# Reshaping a nanobody against a Chryseobacterium C1q domain-containing protein

The starting design is a 126-residue nanobody that lays its CDR3 loop across strands of a C1q domain-containing protein from Chryseobacterium.

Target: MKKSILLILLGGFMYAQNGSVGIGITSPDPSAILDVKATNKGVLLPVVSLTSTADVTTVANPKTGFIVYNKAIVGSGTNAVDKGVYAFNGTVWEKMWSKTNIQAEVDKIPFITPVFAASNIGTSASIAANTITNLTFNTLYQNSPAGAQGAAGVFTGYTIQKAGGYVISYAVDIRNTSGDIDSGALVFVQKNGNNVCTYGTDKRYQFGGVSSTCTLRLALGDVITFRAQSSNTAYQIANTNVSISRISNN

Starting nanobody: QVQLVESGGGSVQAGGSLRLSCAASGNTSSLKWMGWFRQAPGKEREGVAALRTDSGKTYYADSVKGRFTVSLDNAKNTVYLQMNSLKPEDTALYYCAAADYDLDSRWRGRGLYQYWGQGTQVTVSA

Co-folded model of the target and the binder:
């Protein structure tokens, strides 16, 4: 009896006097009450079946900071629980969320995602009256996911990488070369070589242009390009900019 | 692309009549508006008459209302301008024009038309 008590006391003494517990480490960090070191092992938490986030009976009188793994999938609304690691906050069990686990909640947030934004800085050579001109862009601000068409310094548009609703915006400076002459300025948004949005205005002055938007449903692989035209006078295309933004996930 | 070819111009005495034709070819099913412009010597090109291809609704400059009629033959892709009670002031080069988008109330805006013919001369003598 006395020898067995002494052996128990020596074992307990060694662990009780350190003030912290090391698992797989003999010199725990001084700031850690529990220091766990391994390269090929994990910690298995208590596995419980919570009835809701407000459950205080499965783990009776839970303390702030208790951590469990919940395996139950039950309930509805804000009190629902599903599989995962939960920590008690003093009132309810809160789930630890990974990047993967929050994606479904992120997808519920209304969004505007710019996928392509480009400009052309500079003024073109003179273009004959009524000639329909393909626009190019020498500066790229956004191309994500990658889909820009053309080459560096001469981008032409964007290939759609995800089906959805899109807003396409543009501003195109169109100048006639013959002074103040009654003319027009037209901009065409093309899908796969076909006009889908065309907007224009009369103009009387040498300088001026077109700025507009259009909203389209677009499919994966649709190619968006831009054209401009001035009527009744020779013209130049000056500074331009365009953007394409996804606003819905089909 | 769309090509437009005018015909039917000529000389006539005041009070006479002419009928202009404009044959459209190419991607004509895309057209939403067709119309007629004219340019007198020393003057700027002005809108005369236009129509919507979907409804056939017609529009006229005040100077030609009641005298001119614009019409469309969809089977032939041809727009006509019937000009009656012609005046010396109607002497001009007449152009056909078309657009593949909706002009709405802006049908007189010559800068809004994408496609143009080469023109046909109308001369009205006193």
């Amino acid at each position: 009896m006395k020898k067995s008590i002494l052996l128990i006391l020596l074992g307990g003494f060694m662990y009780a006097q350190n003030g912290s517990v090391g698992i797989g480490i003999t010199s725990p960090d001084p700031s850690a009450i529990l220091d766990v070191k391994a390269t090929n092992k994990g910690v298995l938490l208590p596995v419980v079946s919570l009835t809701s986030t407000a459950d205080v009976t499965t783990v009776a009188n839970p303390k702030t900071g208790f951590i469990v793994y919940n395996k139950a999938i039950v309930g509805s609304g804000t009190n629902a629980v599903d599989k995962g690691v939960y920590a008690f906050n003093g009132t309810v069990w809160e789930k630890m969320w990974s990047k993967t686990n929050i994606q479904a909640e992120v997808d519920k947030i209304p969004f505007i995602t710019p996928v392509f934004a480009a400009s052309n800085i500079g003024t073109s050579a003179s273009i004959a009256a009524n000639t329909i001109t393909n626009l190019t862009f020498n500066t790229l601000y956004q191309n994500s996911p990658a889909g820009a068409q053309g080459a560096a310094g001469v981008f032409t548009g964007y290939t759609i990488q995800k089906a959805g609703g899109y807003v396409i915006s543009y501003a195109v400076d169109i100048r006639n070369t013959s002074g103040d002459i009654d003319s027009g300025a037209l901009v065409f948004v093309q899908k796969n070589g076909n006009n889908v949005c065309t907007y224009g205005t009369d103009k009387r002055y040498q300088f001026g242009g077109v700025s507009s938007t259009c909203t389209l449903r677009l499919a994966l692989g649709d190619v968006i390009t831009f054209r401009a035209q001035s009527s009744n006078t020779a013209y130049q295309i000056a500074n331009t900019n365009v953007s394409i933004s996804r606003i819905s996930n089909n | 692309q769309v090509q437009l070819v005018e015909s039917g111009g000529g000389s006539v005495q005041a009070g006479g009549s002419l009928r202009l034709s404009c044959a459209a070819s190419g991607n004509t099913s895309s057209l939403k508006w067709m119309g007629w412009f004219r340019q007198a010597p020393g003057k700027e090109r002005e809108g005369v008459a236009a129509l919507r291809t979907d409804s056939g609704k017609t529009y006229y400059a005040d100077s030609v209302k009641g005298r001119f009629t614009v019409s469309l033959d969809n089977a032939k892709n041809t727009v006509y301008l019937q000009m009656n009670s012609l005046k010396p002031e109607d002497t001009a080069l007449y152009y056909c024009a078309a657009a593949d988008y909706d002009l709405d109330s802006r049908w007189r805006g010559r800068g809004l038309y994408q496609y143009w013919g080469q023109g046909t001369q109308v001369t009205v003598s006193a």

Numbering runs sequentially along each chain rather than following an antibody scheme. Every structure and outcome here is a computational prediction, and none is a lab measurement.

In the binder's CDR3, Y101, L112 and Q114 rest on target residues T198, G200 and F188, respectively. Binder R110 lies against target D182, and binder D100 hydrogen-bonds to target N195. Backbone hydrogen bonds link binder G111 and Q114 to target D202 and Q229. From the framework, R45 hydrogen-bonds to target N232, while E44 sits near another negative charge, target D182.

Each round modifies the parent, meaning the best design so far.

## Round 1: W107Y and G109F

For the W107Y and G109F variant, the interface is predicted to bind better. Neither new CDR3 side chain touches the target steadily. Before, W107 had no lasting contact either, and G109 only grazed target D202.

Elsewhere, binder Y115 gains a hydrogen bond to target N195, and binder W116 settles against target N130. Binder R45 trades its hydrogen bond to target N232 for packing, and G111 loses its bond to target D202. The loop may be seating differently, though neither change can be credited alone. Both carry forward.

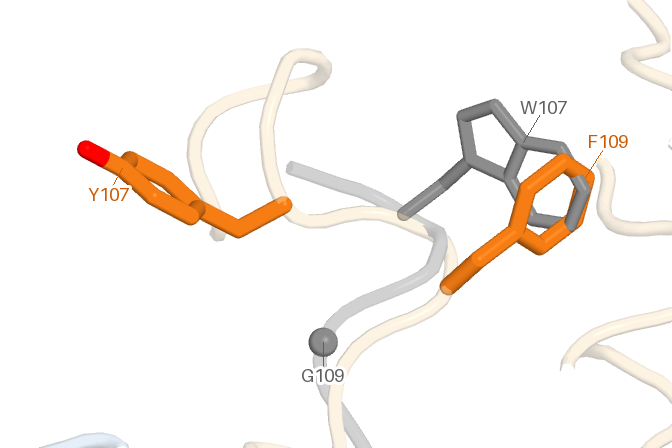
W107Y and G109F, with old side chains in gray and new ones in orange; target residues, blue in other close-ups, are too distant to appear. Dashes in these pictures mark polar contacts in a single prediction; a bond that most other predictions lack is treated as absent in the text.

## Round 2: R110L and L112A

The computed verdict on R110L with L112A is a severely impaired binder. In the parent, R110 forms salt bridges with target D182 and D202, while L112 covers target G200 and T201. The variant has no reliable docked position. Removing a complementary charge and shrinking a hydrophobic side chain could each contribute. The parent stays.

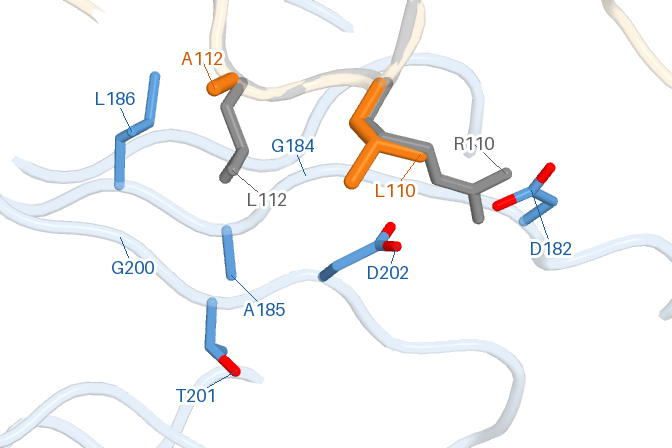
R110L and L112A overlaid on the parent's pose, near target D182, G200, T201 and D202.

## Round 3: Y101S

As for Y101S, the binder ends up binding far worse in the prediction. The parent's tyrosine lies on target L186 and T198, and with serine the complex cannot be placed with confidence. Serine keeps a hydroxyl but probably lacks the reach and broad surface needed to cover that patch. The change is dropped.

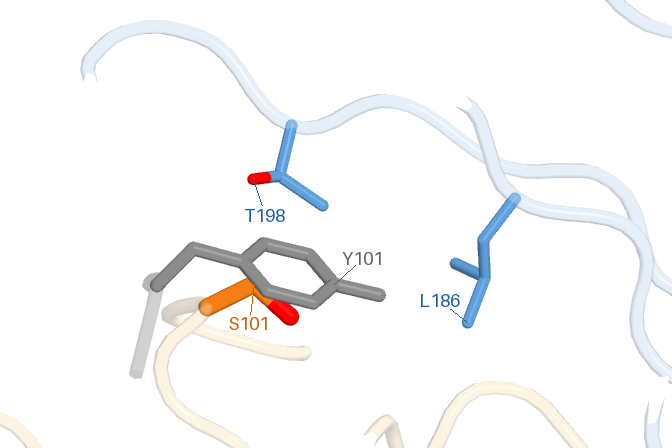
Y101S beside target L186 and T198.

## Round 4: D100N and L112W

The modelled interaction of the D100N and L112W variant loses a great deal of strength against the parent. Binder D100 had hydrogen-bonded to target N195, and L112 had fitted against target G200 and T201. Now no convincing arrangement emerges.

Asparagine removes a charge, and tryptophan may be too bulky for the leucine's place. Together with round 2, this hints that size matters at 112, but neither round isolates that position. Both changes are discarded.

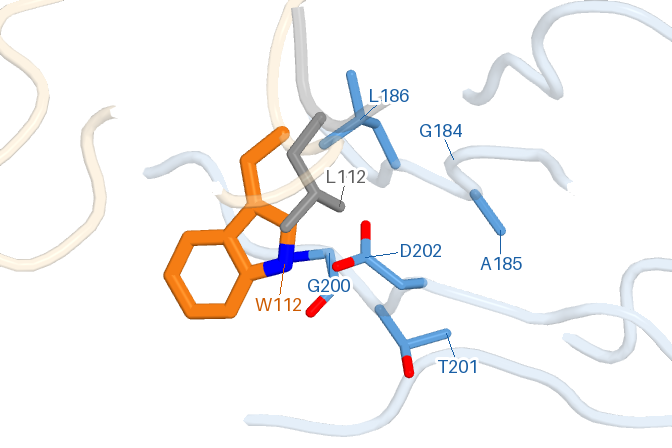
L112W among target G184, L186, G200, T201 and D202.

## Round 5: Q114Y

Q114Y modifies the binder next, and its predicted affinity falls sharply. The parent's glutamine touches target F188 and T198, hydrogen-bonds to T198 and makes a backbone hydrogen bond with target Q229. Tyrosine might seem a natural partner for F188, yet it leaves the binding geometry unresolved. A rigid ring may not fit where a slender, flexible amide does. Q114 stays.

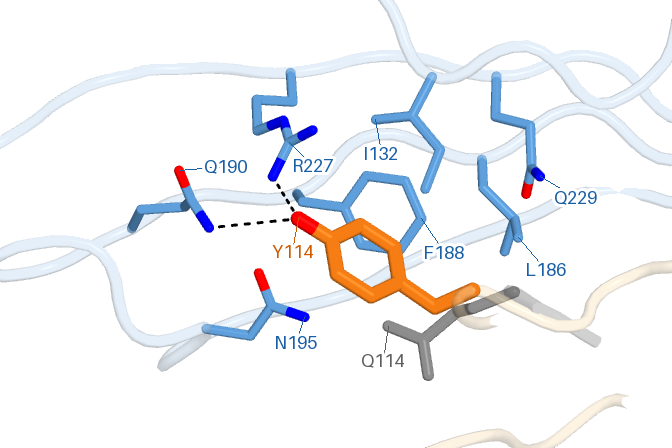
Q114Y near target I132, F188, N195 and Q229.

## Round 6: Y113R

In simulations of the complex, the Y113R variant binds far less favorably than the parent. Binder Y113 only brushes target L186 and Q229, so its contacts do not explain why the variant lacks a dependable pose. Perhaps the ring supports the shape of CDR3. The tyrosine is retained.

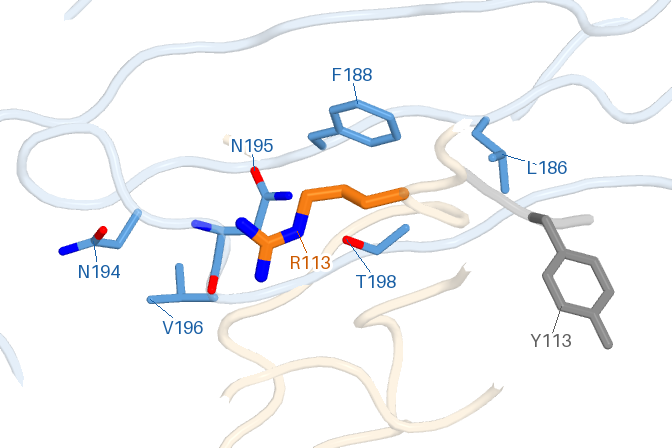
Y113R overlaid on the parent's pose, near target L186, F188, N195 and T198.

## Round 7: G111F

For the G111F variant, the interface is predicted to bind far better. The parent's glycine makes backbone hydrogen bonds with target G184 and S231. Phenylalanine gives up the first, keeps the second and adds packing against target D182, S183 and N232.

Other binder residues join in: Y107 reaches target D202, while Y113 gains a backbone hydrogen bond with target S231 and W116 also hydrogen-bonds to that serine. The ring probably fills space that glycine left open and steadies its neighbors. This variant becomes the parent.

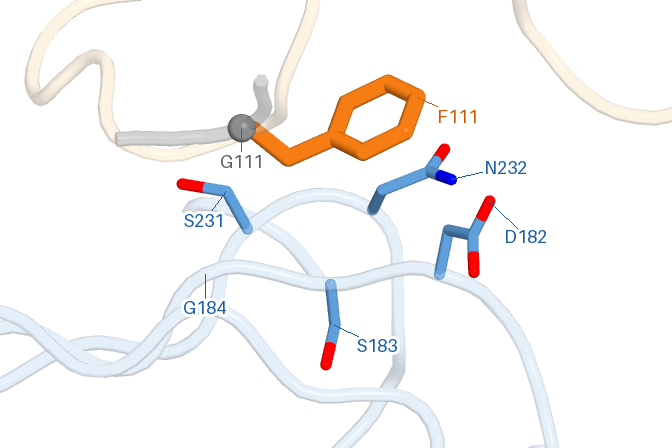
G111F with target D182, S183, G184, S231 and N232.

## Round 8: W33F and S105G

The predicted verdict on W33F with S105G is an impaired binder. Neither position 33 in CDR1 nor 105 in CDR3 holds a steady target contact, before or after. Even so, binder Y107, R110 and L112 lose packing against target D202, D182 and L186, respectively. A smaller supporting ring or a more flexible backbone could loosen CDR3. Neither change is kept.

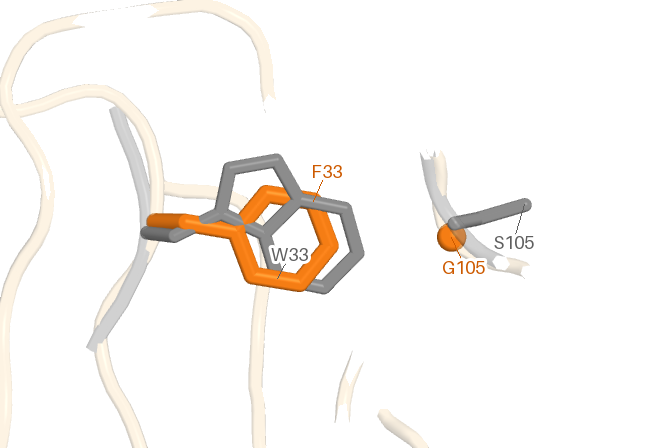
W33F and S105G, with no target residue near enough to show.

## Round 9: S55N

With S55N, the binder is expected to end up binding about as well as before. This CDR2 position makes no lasting contact as either serine or asparagine, consistent with a mild polar swap away from the interface. The parent keeps S55.

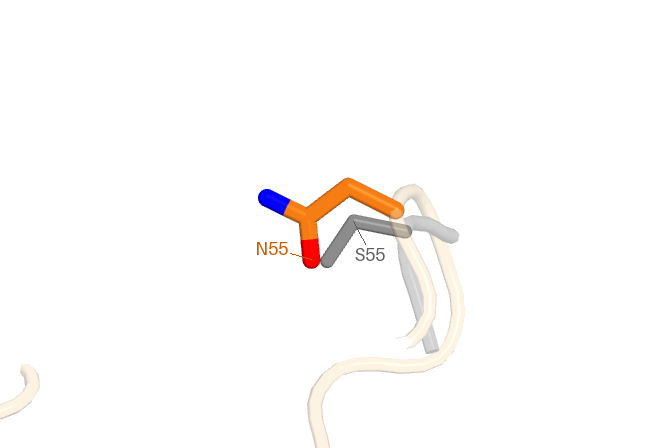
S55N, with no target residue close enough to draw.

## Round 10: D100G

The computed interaction of the D100G variant loses strength against the parent. Aspartate both touches and hydrogen-bonds to target N195, whereas glycine does neither. Binder Y107 also slips off target D202. The missing polar contact and extra backbone freedom are both plausible causes, and D100 stays.

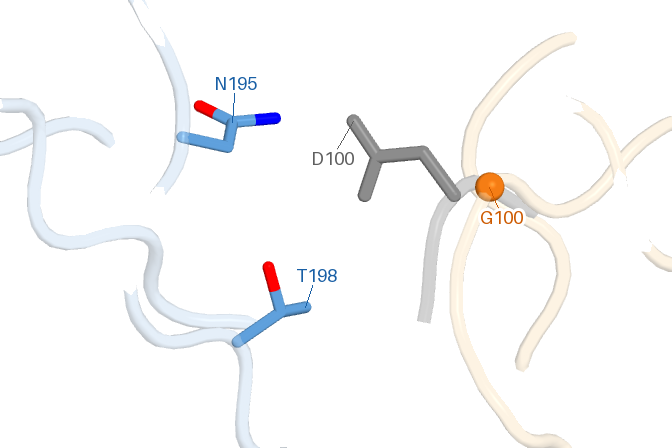
D100G beside target N195 and T198.

## Round 11: R110S and Y115G

R110S and Y115G modify the binder together, and its predicted affinity drops steeply. Serine at 110 merely grazes target D202, where arginine made salt bridges to both D182 and D202. Glycine at 115 gives up packing against target I132 and a hydrogen bond to target N195.

Binder Y107 and L112 also lose touch with target D202, and Y113 loses its bond with target S231. As in round 2, the acidic patch appears to favor arginine, though the second change may share the blame. The pair is dropped.

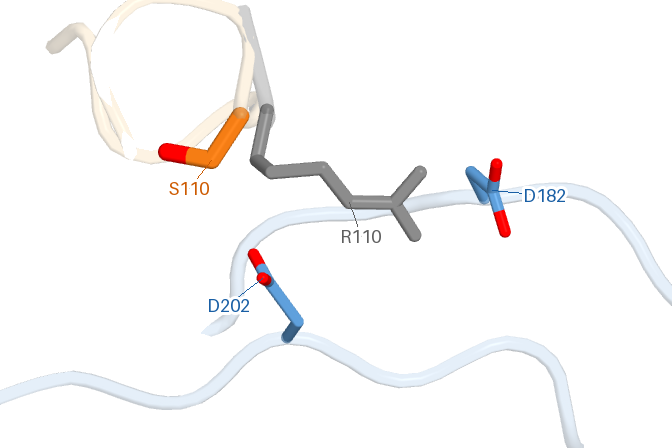
R110S facing target D182 and D202.

## Round 12: Y101L and Y107L

In the modelled complex, the Y101L and Y107L variant binds much less favorably than the parent. Binder Y101 had covered target L186 and T198, and Y107 had leaned on target D202. With two leucines, no trustworthy placement is found. Hydrophobicity alone may not replace a flat ring with a polar tip, although this round cannot separate the two sites. Both tyrosines remain.

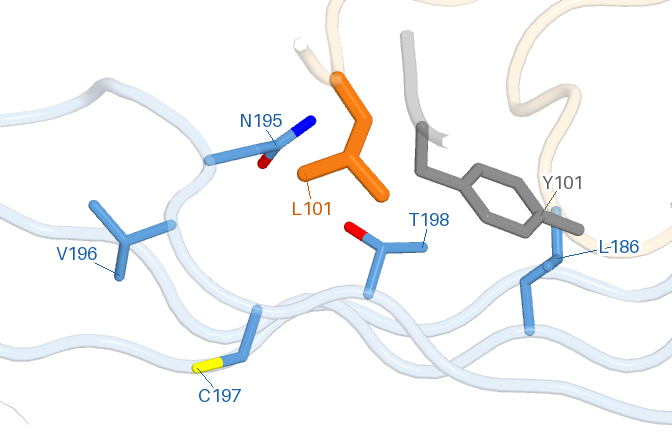
Y101L near target L186, N195 and T198.

## Round 13: S55N and F109L

For the S55N and F109L variant, the interface is predicted to bind better. Neither position contacts the target steadily in either design, so contacts offer no explanation. Because S55N alone made little difference to the same parent, the gain probably depends on F109L, alone or in combination. Both changes carry forward.

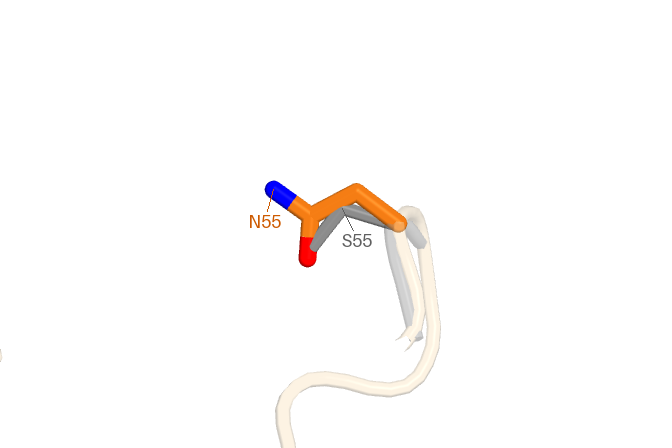
S55N in the paired variant, with no target residue near enough to appear.

## Round 14: D100S and F111L

The computed verdict on D100S with F111L is a greatly impaired binder. Serine at 100 loses target N195 and only skims target I132. Leucine at 111 abandons the ring's packing against target D182, S183 and N232. It lies against target D202 instead, with backbone hydrogen bonds to G184, D202 and S231.

The binder also shifts. Its Q39 gains a hydrogen bond to target D182, and its Y101 reaches target I132 and F188. Framework E44 leaves target I181 and the like-charged D182, while R45 leaves target N232. The new contacts apparently fail to repay the lost ones, and the parent stands.

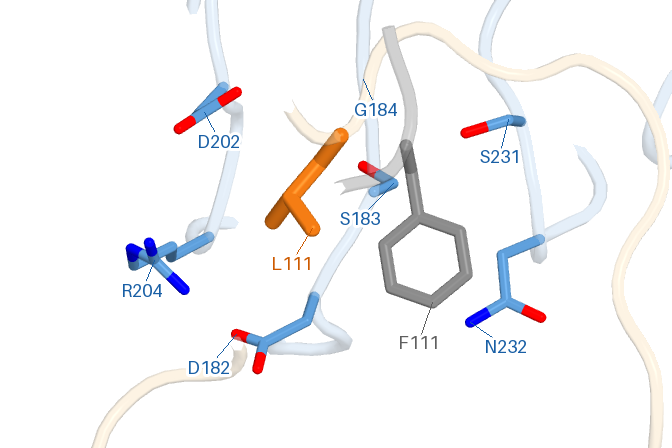
F111L among target D182, S183, G184, D202, S231 and N232.

## The resulting design: S55N, W107Y, G109L and G111F

The best design overall comes from round 13: QVQLVESGGGSVQAGGSLRLSCAASGNTSSLKWMGWFRQAPGKEREGVAALRTDNGKTYYADSVKGRFTVSLDNAKNTVYLQMNSLKPEDTALYYCAAADYDLDSRYRLRFLYQYWGQGTQVTVSA

It is predicted to bind far better than the starting nanobody, with a confidently modelled interface.

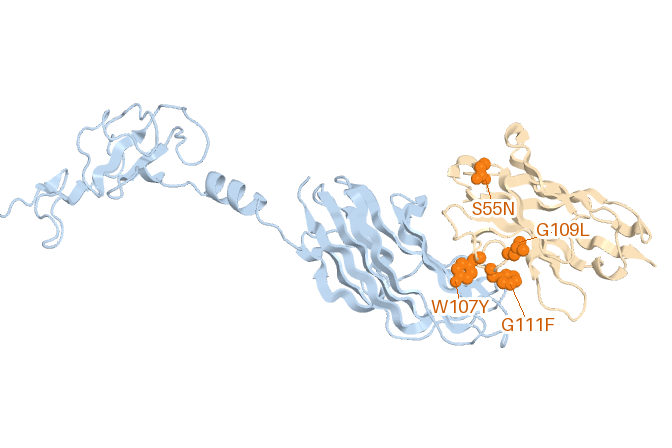
The final complex, with the target in pale blue, the binder in pale orange and side chains that differ from the start as orange spheres.

## What this target wants from a binder

The predictions favor a CDR3 that spreads over the target's strands and reaches the neighboring loops. Single changes give the clearest evidence. They support phenylalanine at binder position 111 against target D182, S183 and N232, and tyrosine at 101 over target L186 and T198. They also support glutamine at 114 beside target F188 and Q229, aspartate at 100 for target N195, and tyrosine over arginine at 113.

Paired changes suggest, less firmly, a long positive side chain at 110 for target D182 and D202, and a medium hydrophobe at 112 over target G200 and T201. Tyrosines at 107 and 115 appear to suit target D202 and the I132 and N195 pair, respectively. The framework adds contacts that no change probes directly: E44 forms a salt bridge with target R204, R45 meets target N232, and W116 rests on target N130 and S231.

The predictions argue against trimming the contacting CDR3 side chains, removing the charge at 110, or putting large rings at 114 and possibly 112. Positions away from the interface deserve care too, since changes there move predicted binding in both directions.